An arginine, the only positively charged side chain in the site, sits just beyond a helix on our target, flavin reductase from Gluconacetobacter. That helix, nearby loops and a stretch of strand form the surface facing a nanobody binder.

The target sequence: MAQDVYADDVRMEQAEARALFLEAMSRVAAPVGIVVTDGPAGRYGITVSSVASVSADPPMVLACINQRSPIAGPLAANRLYTVNMLSPAQAEMAERFAGRDGRYPAYDFGCGAWHAGELGEICLEDAIATLTCTPEQVVQAGTHVIVIGRVLRTVVRDDSALLYCRREFCRPVGLSASA

The starting nanobody: QVQLVESGGGLVQAGGSLRLSCAASGLTSSLNVMAWFRRAPGKEREFVAAIFWNLDFTYYADSVKGRFTISRDHAKNTVSLQMNSLRPEDTAVYYCAASTRGINPADGDEDEYEYWGQGTRVTVSA

This is the structural model for those sequences.
Amino acid sequence: MAQDVYADDVRMEQAEARALFLEAMSRVAAPVGIVVTDGPAGRYGITVSSVASVSADPPMVLACINQRSPIAGPLAANRLYTVNMLSPAQAEMAERFAGRDGRYPAYDFGCGAWHAGELGEICLEDAIATLTCTPEQVVQAGTHVIVIGRVLRTVVRDDSALLYCRREFCRPVGLSASA
Amino acid sequence: QVQLVESGGGLVQAGGSLRLSCAASGLTSSLNVMAWFRRAPGKEREFVAAIFWNLDFTYYADSVKGRFTISRDHAKNTVSLQMNSLRPEDTAVYYCAASTRGINPADGDEDEYEYWGQGTRVTVSA
């Protein structure tokens, strides 16, 4: 009985810690993008909210990919991928590429408009930014891999970013704006 | 000290099969990638296959694709290479390699691997 109570307390503390971590992360507004690769290992895409700049010289970016996602291995094997940062008009695409049920079916690229970039990579039409990357490091950490890539090409459009915060899609509002 | 020990090499007739094993010991960090390389007589060492330790994805050189299968056993800290439909040109010393760093195994770059075994000889007779 005493050992059972102690074990229950430990499980409760771990569950509370996980819940607090998820709550904290949900309050961090994150830009939403779609990572896409196409090549000998196949064509795959996945929605991420984990894109971060690593370096400007050379230009490098990371994204964290669930290691159970079908894209996780092919990213390295295909040698090129794109990071397509979304606008608010593209929120439906973010849902379609999110892989929500724990299974990752083949993605239907019929959602959205795509074109071949200068290097033959797959780029999202109307993304606010498209970064063409080659993977340089793949680091396994917990449930995810961190894919660190060198940015070979950058295309930018003048549009608002799609954000994710408190489990909702949002858009940024500048602090100088008068309500 | 980190040690990689290969086993399973030997002499086999063309068309035959062999299974190589590599056991890792003395690791102070988690494995990230394990790989097999080979060195044929008079040639430079070349990439054969690699596997992520935790991610279920593998890489193969074109020359062995469809014939060789790399696998791993987390409990034993081993990687294996099942070699089927062997050809005389597969004759080489086979080396196990490992990295604990985040690397991209698709390039087959031997300079990315921190630890190396001594090798096991495979001879495929006509």
């Amino acid at each position: 009985m005493a050992q059972d109570v102690y074990a229950d307390d430990v499980r409760m503390e771990q569950a509370e810690a996980r819940a607090l971590f998820l709550e904290a992360m949900s309050r961090v507004a994150a830009p939403v993008g779609i990572v896409v690769t196409d090549g000998p290992a196949g064509r795959y895409g996945i929605t991420v909210s984990s894109v971060a700049s690593v370096s400007a010289d050379p230009p490098m970016v990371l994204a964290c990919i669930n290691q159970r996602s079908p894209i996780a291995g092919p990213l390295a094997a295909n040698r090129l991928y794109t990071v397509n940062m979304l606008s608010p008009a593209q929120a439906e695409m973010a849902e379609r590429f999110a892989g929500r049920d724990g299974r990752y079916p083949a993605y239907d690229f019929g959602c959205g408009a795509w074109h071949a970039g200068e290097l033959g990579e797959i780029c999202l039409e109307d993304a606010i930014a498209t970064l063409t990357c080659t993977p340089e490091q793949v680091v396994q950490a917990g449930t995810h891999v961190i894919v660190i890539g060198r940015v070979l090409r950058t295309v930018v459009r003048d549009d608002s970013a799609l954000l994710y915060c408190r489990r909702e899609f949002c858009r940024p509002v500048g602090l100088s704006a008068s309500a | 000290q980190v040690q990689l020990v290969e086993s399973g090499g030997g002499l086999v007739q063309a068309g035959g099969s062999l299974r190589l094993s590599c056991a890792a010991s003395g690791l102070t960090s988690s494995l990230n990638v394990m790989a097999w390389f080979r060195r044929a007589p008079g040639k430079e060492r070349e990439f054969v296959a690699a596997i992520f330790w935790n991610l279920d994805f593998t890489y193969y050189a074109d020359s062995v694709k469809g014939r060789f299968t790399i696998s791993r056993d987390h409990a034993k800290n081993t990687v294996s290479l099942q070699m089927n439909s062997l050809r005389p040109e597969d004759t080489a010393v086979y080396y196990c390699a490992a990295s604990t760093r985040g690397i991209n195994p698709a390039d087959g770059d031997e300079d990315e691997y921190e630890y190396w075994g001594q090798g096991t000889r495979v001879t495929v007779s006509a």

Numbering runs sequentially along each chain and follows no antibody scheme. All structures and binding outcomes here are computed, and only experiments could confirm them.

What happens when the binder takes the CDR3 swap N104I?

Prediction: The variant ranks higher and becomes the running best. Asparagine hydrogen-bonds to the backbone of target P135; in a shifted pose, isoleucine rests against target A77 and forms a backbone-to-backbone hydrogen bond with A76. A nonpolar side chain plausibly suits these alanines. Binder Y59 and R101 also gain contacts, while binder N32 loses its bonds to target Q140.

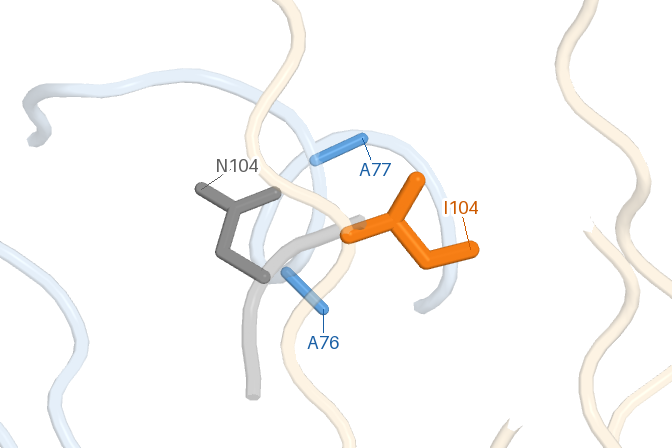
N104I beside target A76 and A77, with the old binder overlaid on the new pose, the old side chain gray, the new orange and target residues blue. Here and below, any dashes link polar atoms that lie close in one sampled model; some don't hold up in repeat predictions, and the text doesn't count them.

How does the binder fare with L31Q in CDR1, N54S and L55W in CDR2, and A106L in CDR3?

Prediction: It is predicted to bind more tightly, and all four swaps carry forward. Unlike leucine, Q31 engages target V139 and Q140, hydrogen-bonding to the latter's backbone. The broad W55 ring keeps target Q67 and A72 and adds Q140 and V145. S54 largely releases target Q140, and L106 keeps target P40 but loses a backbone bond to A77. No single swap can take the credit.

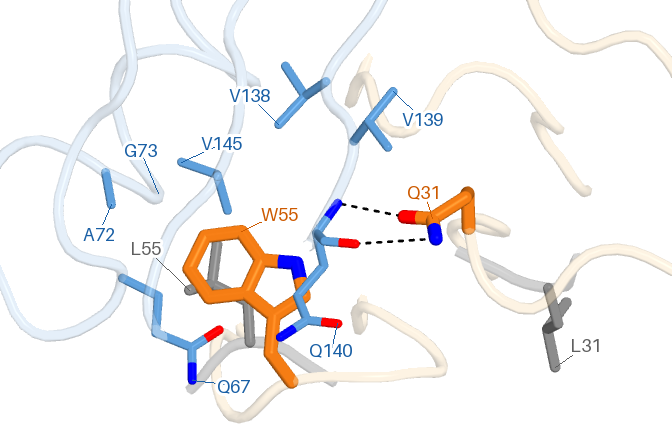
L55W and L31Q, with target residues including Q67, A72, V139, Q140 and V145.

What does F57N do in CDR2?

Prediction: Predicted binding is much weaker. Phenylalanine covers target G73 and P74, whereas asparagine reaches only G73. This glycine and proline patch of helix probably prefers a flat, nonpolar partner.

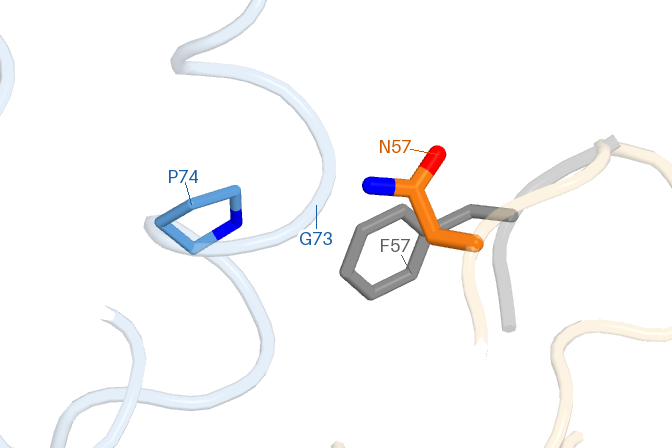
F57N beside target G73 and P74.

What if F52M, W55H, F57S and L106F arrive together?

Prediction: The variant ranks far lower, with no reliable pose. It replaces the CDR2 side chains lying against the target helix, along with the leucine on target P40. Lost aromatic packing is a reasonable suspect, but the effects cannot be separated.

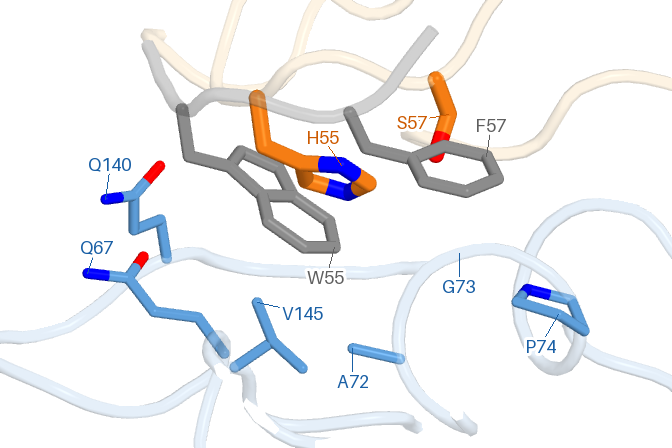
W55H and F57S, with target Q67, A72, G73, P74, Q140 and V145.

Where do Q31L, W55I, T58S and I104S lead?

Prediction: The result is far inferior by the score and cannot be placed confidently on the target. In the running best, Q31 and W55 meet target Q140, I104 meets the helix alanines, and T58 has no lasting partner. Several supports may be disappearing at once.

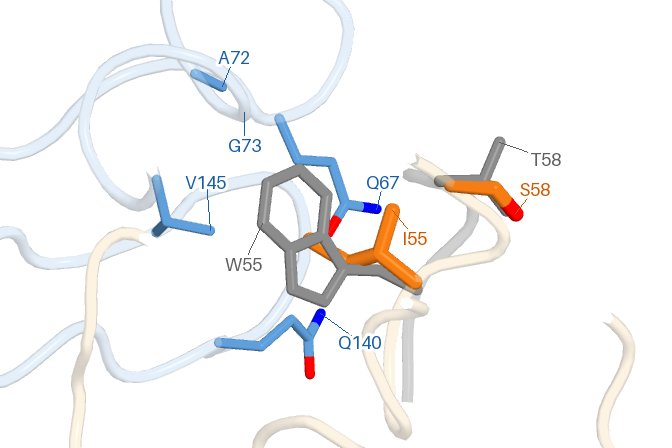
W55I and T58S overlaid on the earlier pose, with target Q67, A72, G73, Q140 and V145.

How does E112V in CDR3 turn out?

Prediction: It is predicted to weaken binding. Neither side chain touches the target steadily, so direct contacts offer no explanation. Elsewhere, binder Q31 and F52 lose packing, although W55 picks up target V138.

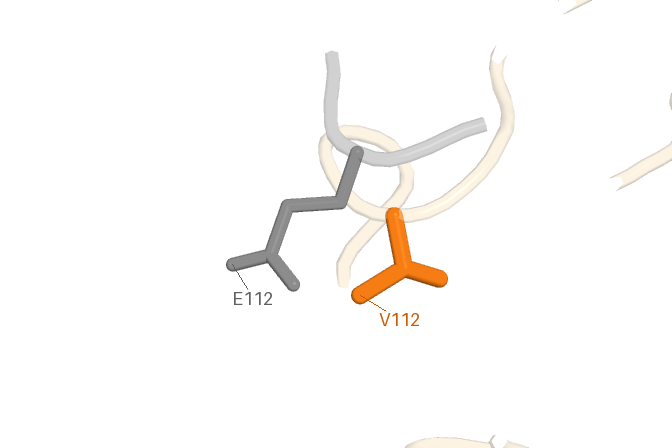
E112V, with the old binder overlaid on the new pose.

What follows from D109W, also in CDR3?

Prediction: Predicted binding is stronger, making this the running best. Aspartate both presses against target R79 and forms a salt bridge with it; tryptophan keeps only the packing. An aromatic face can suit arginine's flat, charged group, which may explain the gain.

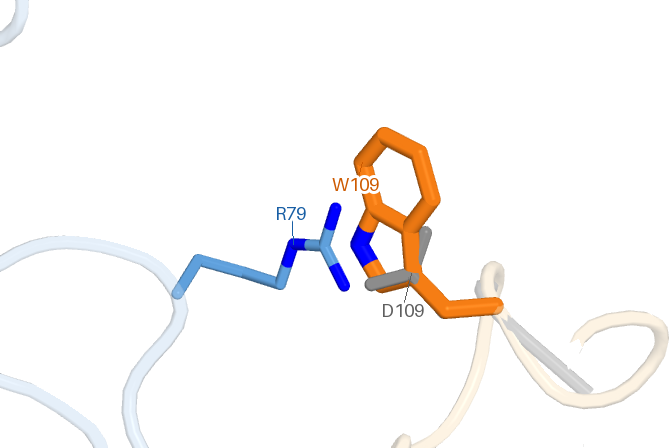
D109W beside target R79.

With W109 in place, what does E112V do?

Prediction: The variant ranks far lower. In this running best, E112 forms a salt bridge with target R79, which valine cannot supply. The pose shifts, and binder W55 leaves target Q140. The lost bridge may contribute, though valine is also unfavorable when there is no bridge to lose.

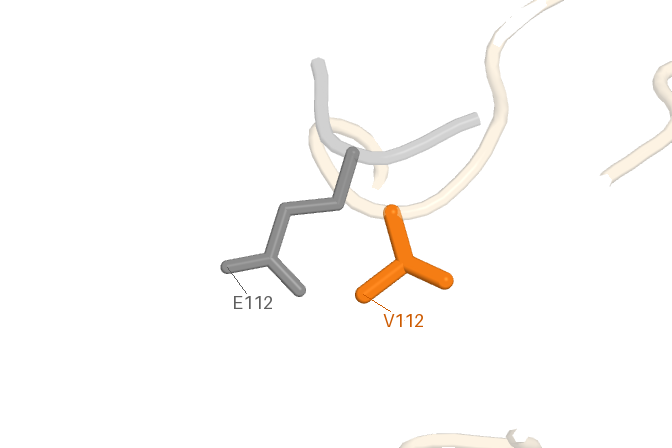
E112V, with the previous binder superimposed on the variant's pose.

What about reversing that charge with E112R?

Prediction: The ranking is essentially unchanged, and E112 stays. Arginine trades the bridge to target R79 for one to target E136, plus a hydrogen bond to the P135 backbone. A long side chain of either charge can apparently find a partner here.

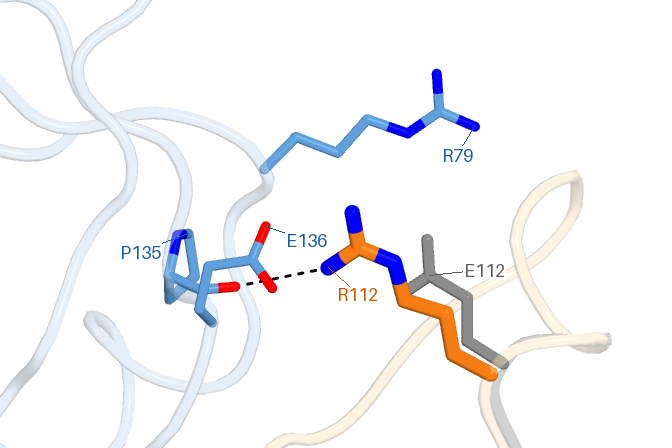
E112R with target R79, P135 and E136.

How do Q31L, M34V, W109D and E112Y work in combination?

Prediction: The variant is predicted to bind far more weakly, and no dependable pose emerges. Both binder partners of target R79 are replaced, as is the glutamine bonded to target Q140. Binder M34 has no steady target contact, so any effect there is probably indirect.

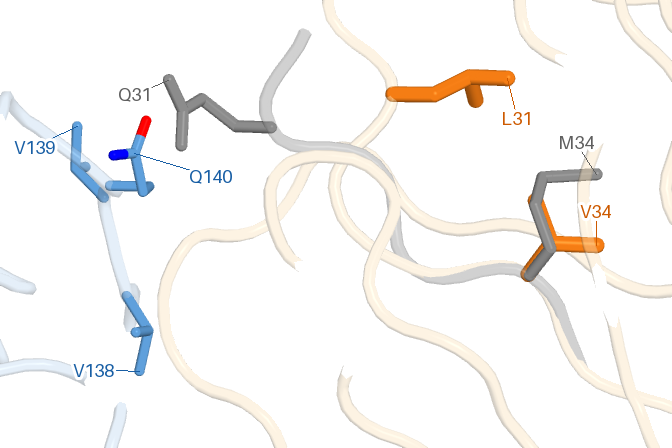
Q31L and M34V overlaid on the earlier pose, with target V138, V139 and Q140.

What comes of Q31Y, Y59F, R101Y and E112Q?

Prediction: This combination is far inferior by the score. In a shifted pose, Y31 still reaches target Q140, but F59, lacking a hydroxyl, loses the hydrogen bond to target P40 and the packing on P40 and A41. Y101 gives up arginine's hold on target E136, Q137 and V138, and Q112 loses target R79. The losses may add up.

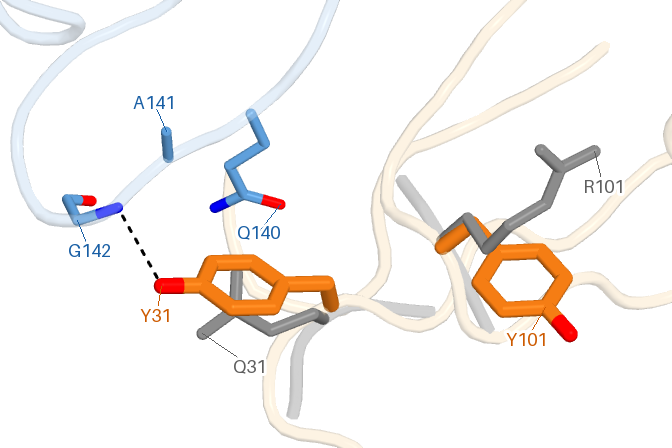
Q31Y and R101Y with target Q140, A141 and G142, the old binder overlaid on the new pose.

How does T58S behave alone?

Prediction: It ranks about level with the running best, which keeps T58. Neither residue makes a lasting target contact at this CDR2 position, so the missing methyl group seems to matter little.

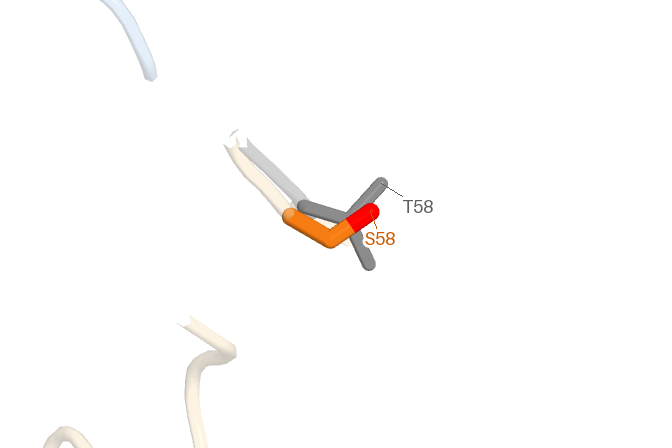
A close view of T58S.

What happens with Q31L, W55I, I104N and W109D?

Prediction: Predicted binding is much weaker, and the pose is uncertain. Three positions revert to their starting residues and W55 loses its ring. The binder's partners for the target strand, helix and R79 all change, so no swap can be singled out.

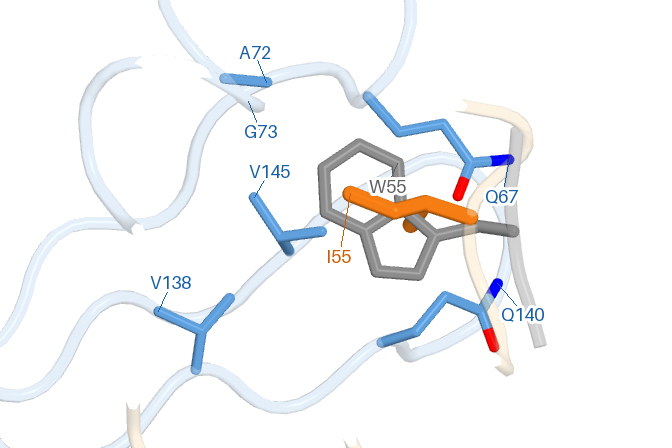
W55I overlaid on the earlier pose, with target residues including Q67, A72, Q140 and V145.

What is the effect of G102D in CDR3?

Prediction: The variant ranks far lower. Glycine only grazes target A76 and V138. Aspartate gains packing and a backbone bond with target Q140, but the pose shifts, and binder Q31 and F57 lose contacts. Glycine's small size or flexibility may let the loop seat properly.

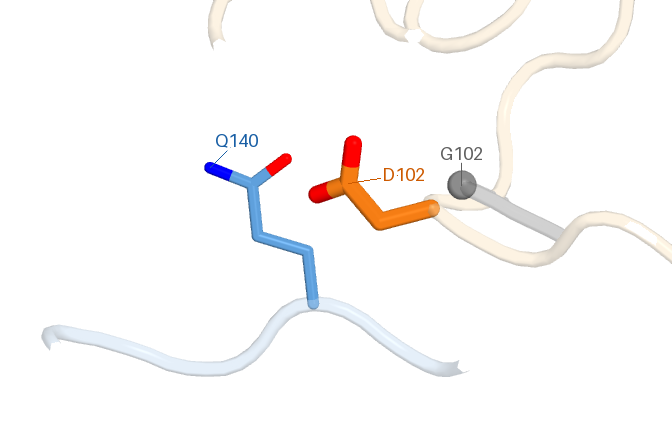
G102D beside target Q140, the old binder overlaid on the new pose.

How does the same loop respond to L106E?

Prediction: The swap is predicted to weaken binding greatly. Leucine leans on target P40, which glutamate hardly reaches, and binder Y59, R101 and I104 also lose contacts. A carboxylate is probably a poor match for proline's nonpolar ring.

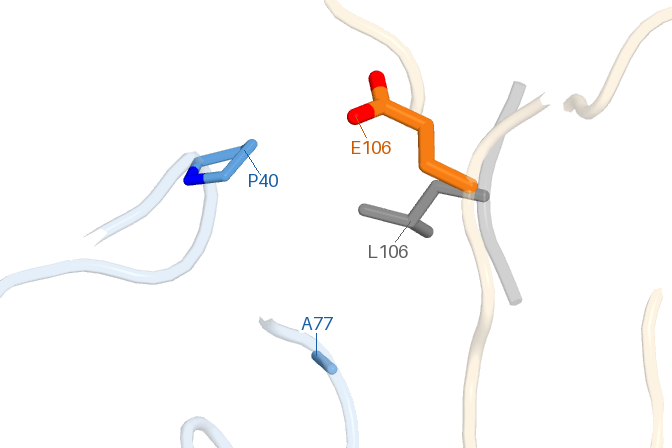
L106E with target P40 and A77.

The best design overall carries L31Q, N54S, L55W, N104I, A106L and D109W. It ranks far higher than the start, and its interface is predicted with confidence.

Its sequence: QVQLVESGGGLVQAGGSLRLSCAASGLTSSQNVMAWFRRAPGKEREFVAAIFWSWDFTYYADSVKGRFTISRDHAKNTVSLQMNSLRPEDTAVYYCAASTRGIIPLDGWEDEYEYWGQGTRVTVSA

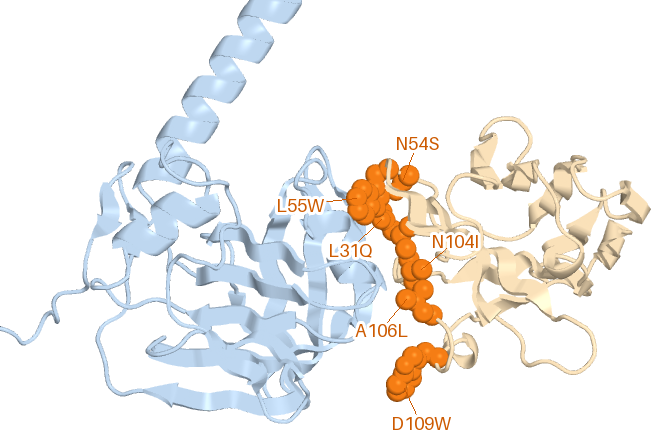
The final complex, with the target pale blue, the binder pale orange and side chains that differ from the start as orange spheres.

The predictions favor a binder with aromatic CDR2 side chains: F52 on target A76, W55 spanning target Q67, A72, Q140 and V145, F57 on target G73 and P74, and Y59 on target P40 and A41. In CDR3 they favor nonpolar I104 on the helix alanines, L106 on target P40, and aromatic W109 against target R79, with a long charged residue at binder position 112. Along the target strand, binder Q31 and R101 supply hydrogen bonds to the backbone while I103 adds packing. The predictions argue against a small polar residue at binder position 57, acidic residues at 102 or 106, valine at 112, and replacing several of these contact residues at once.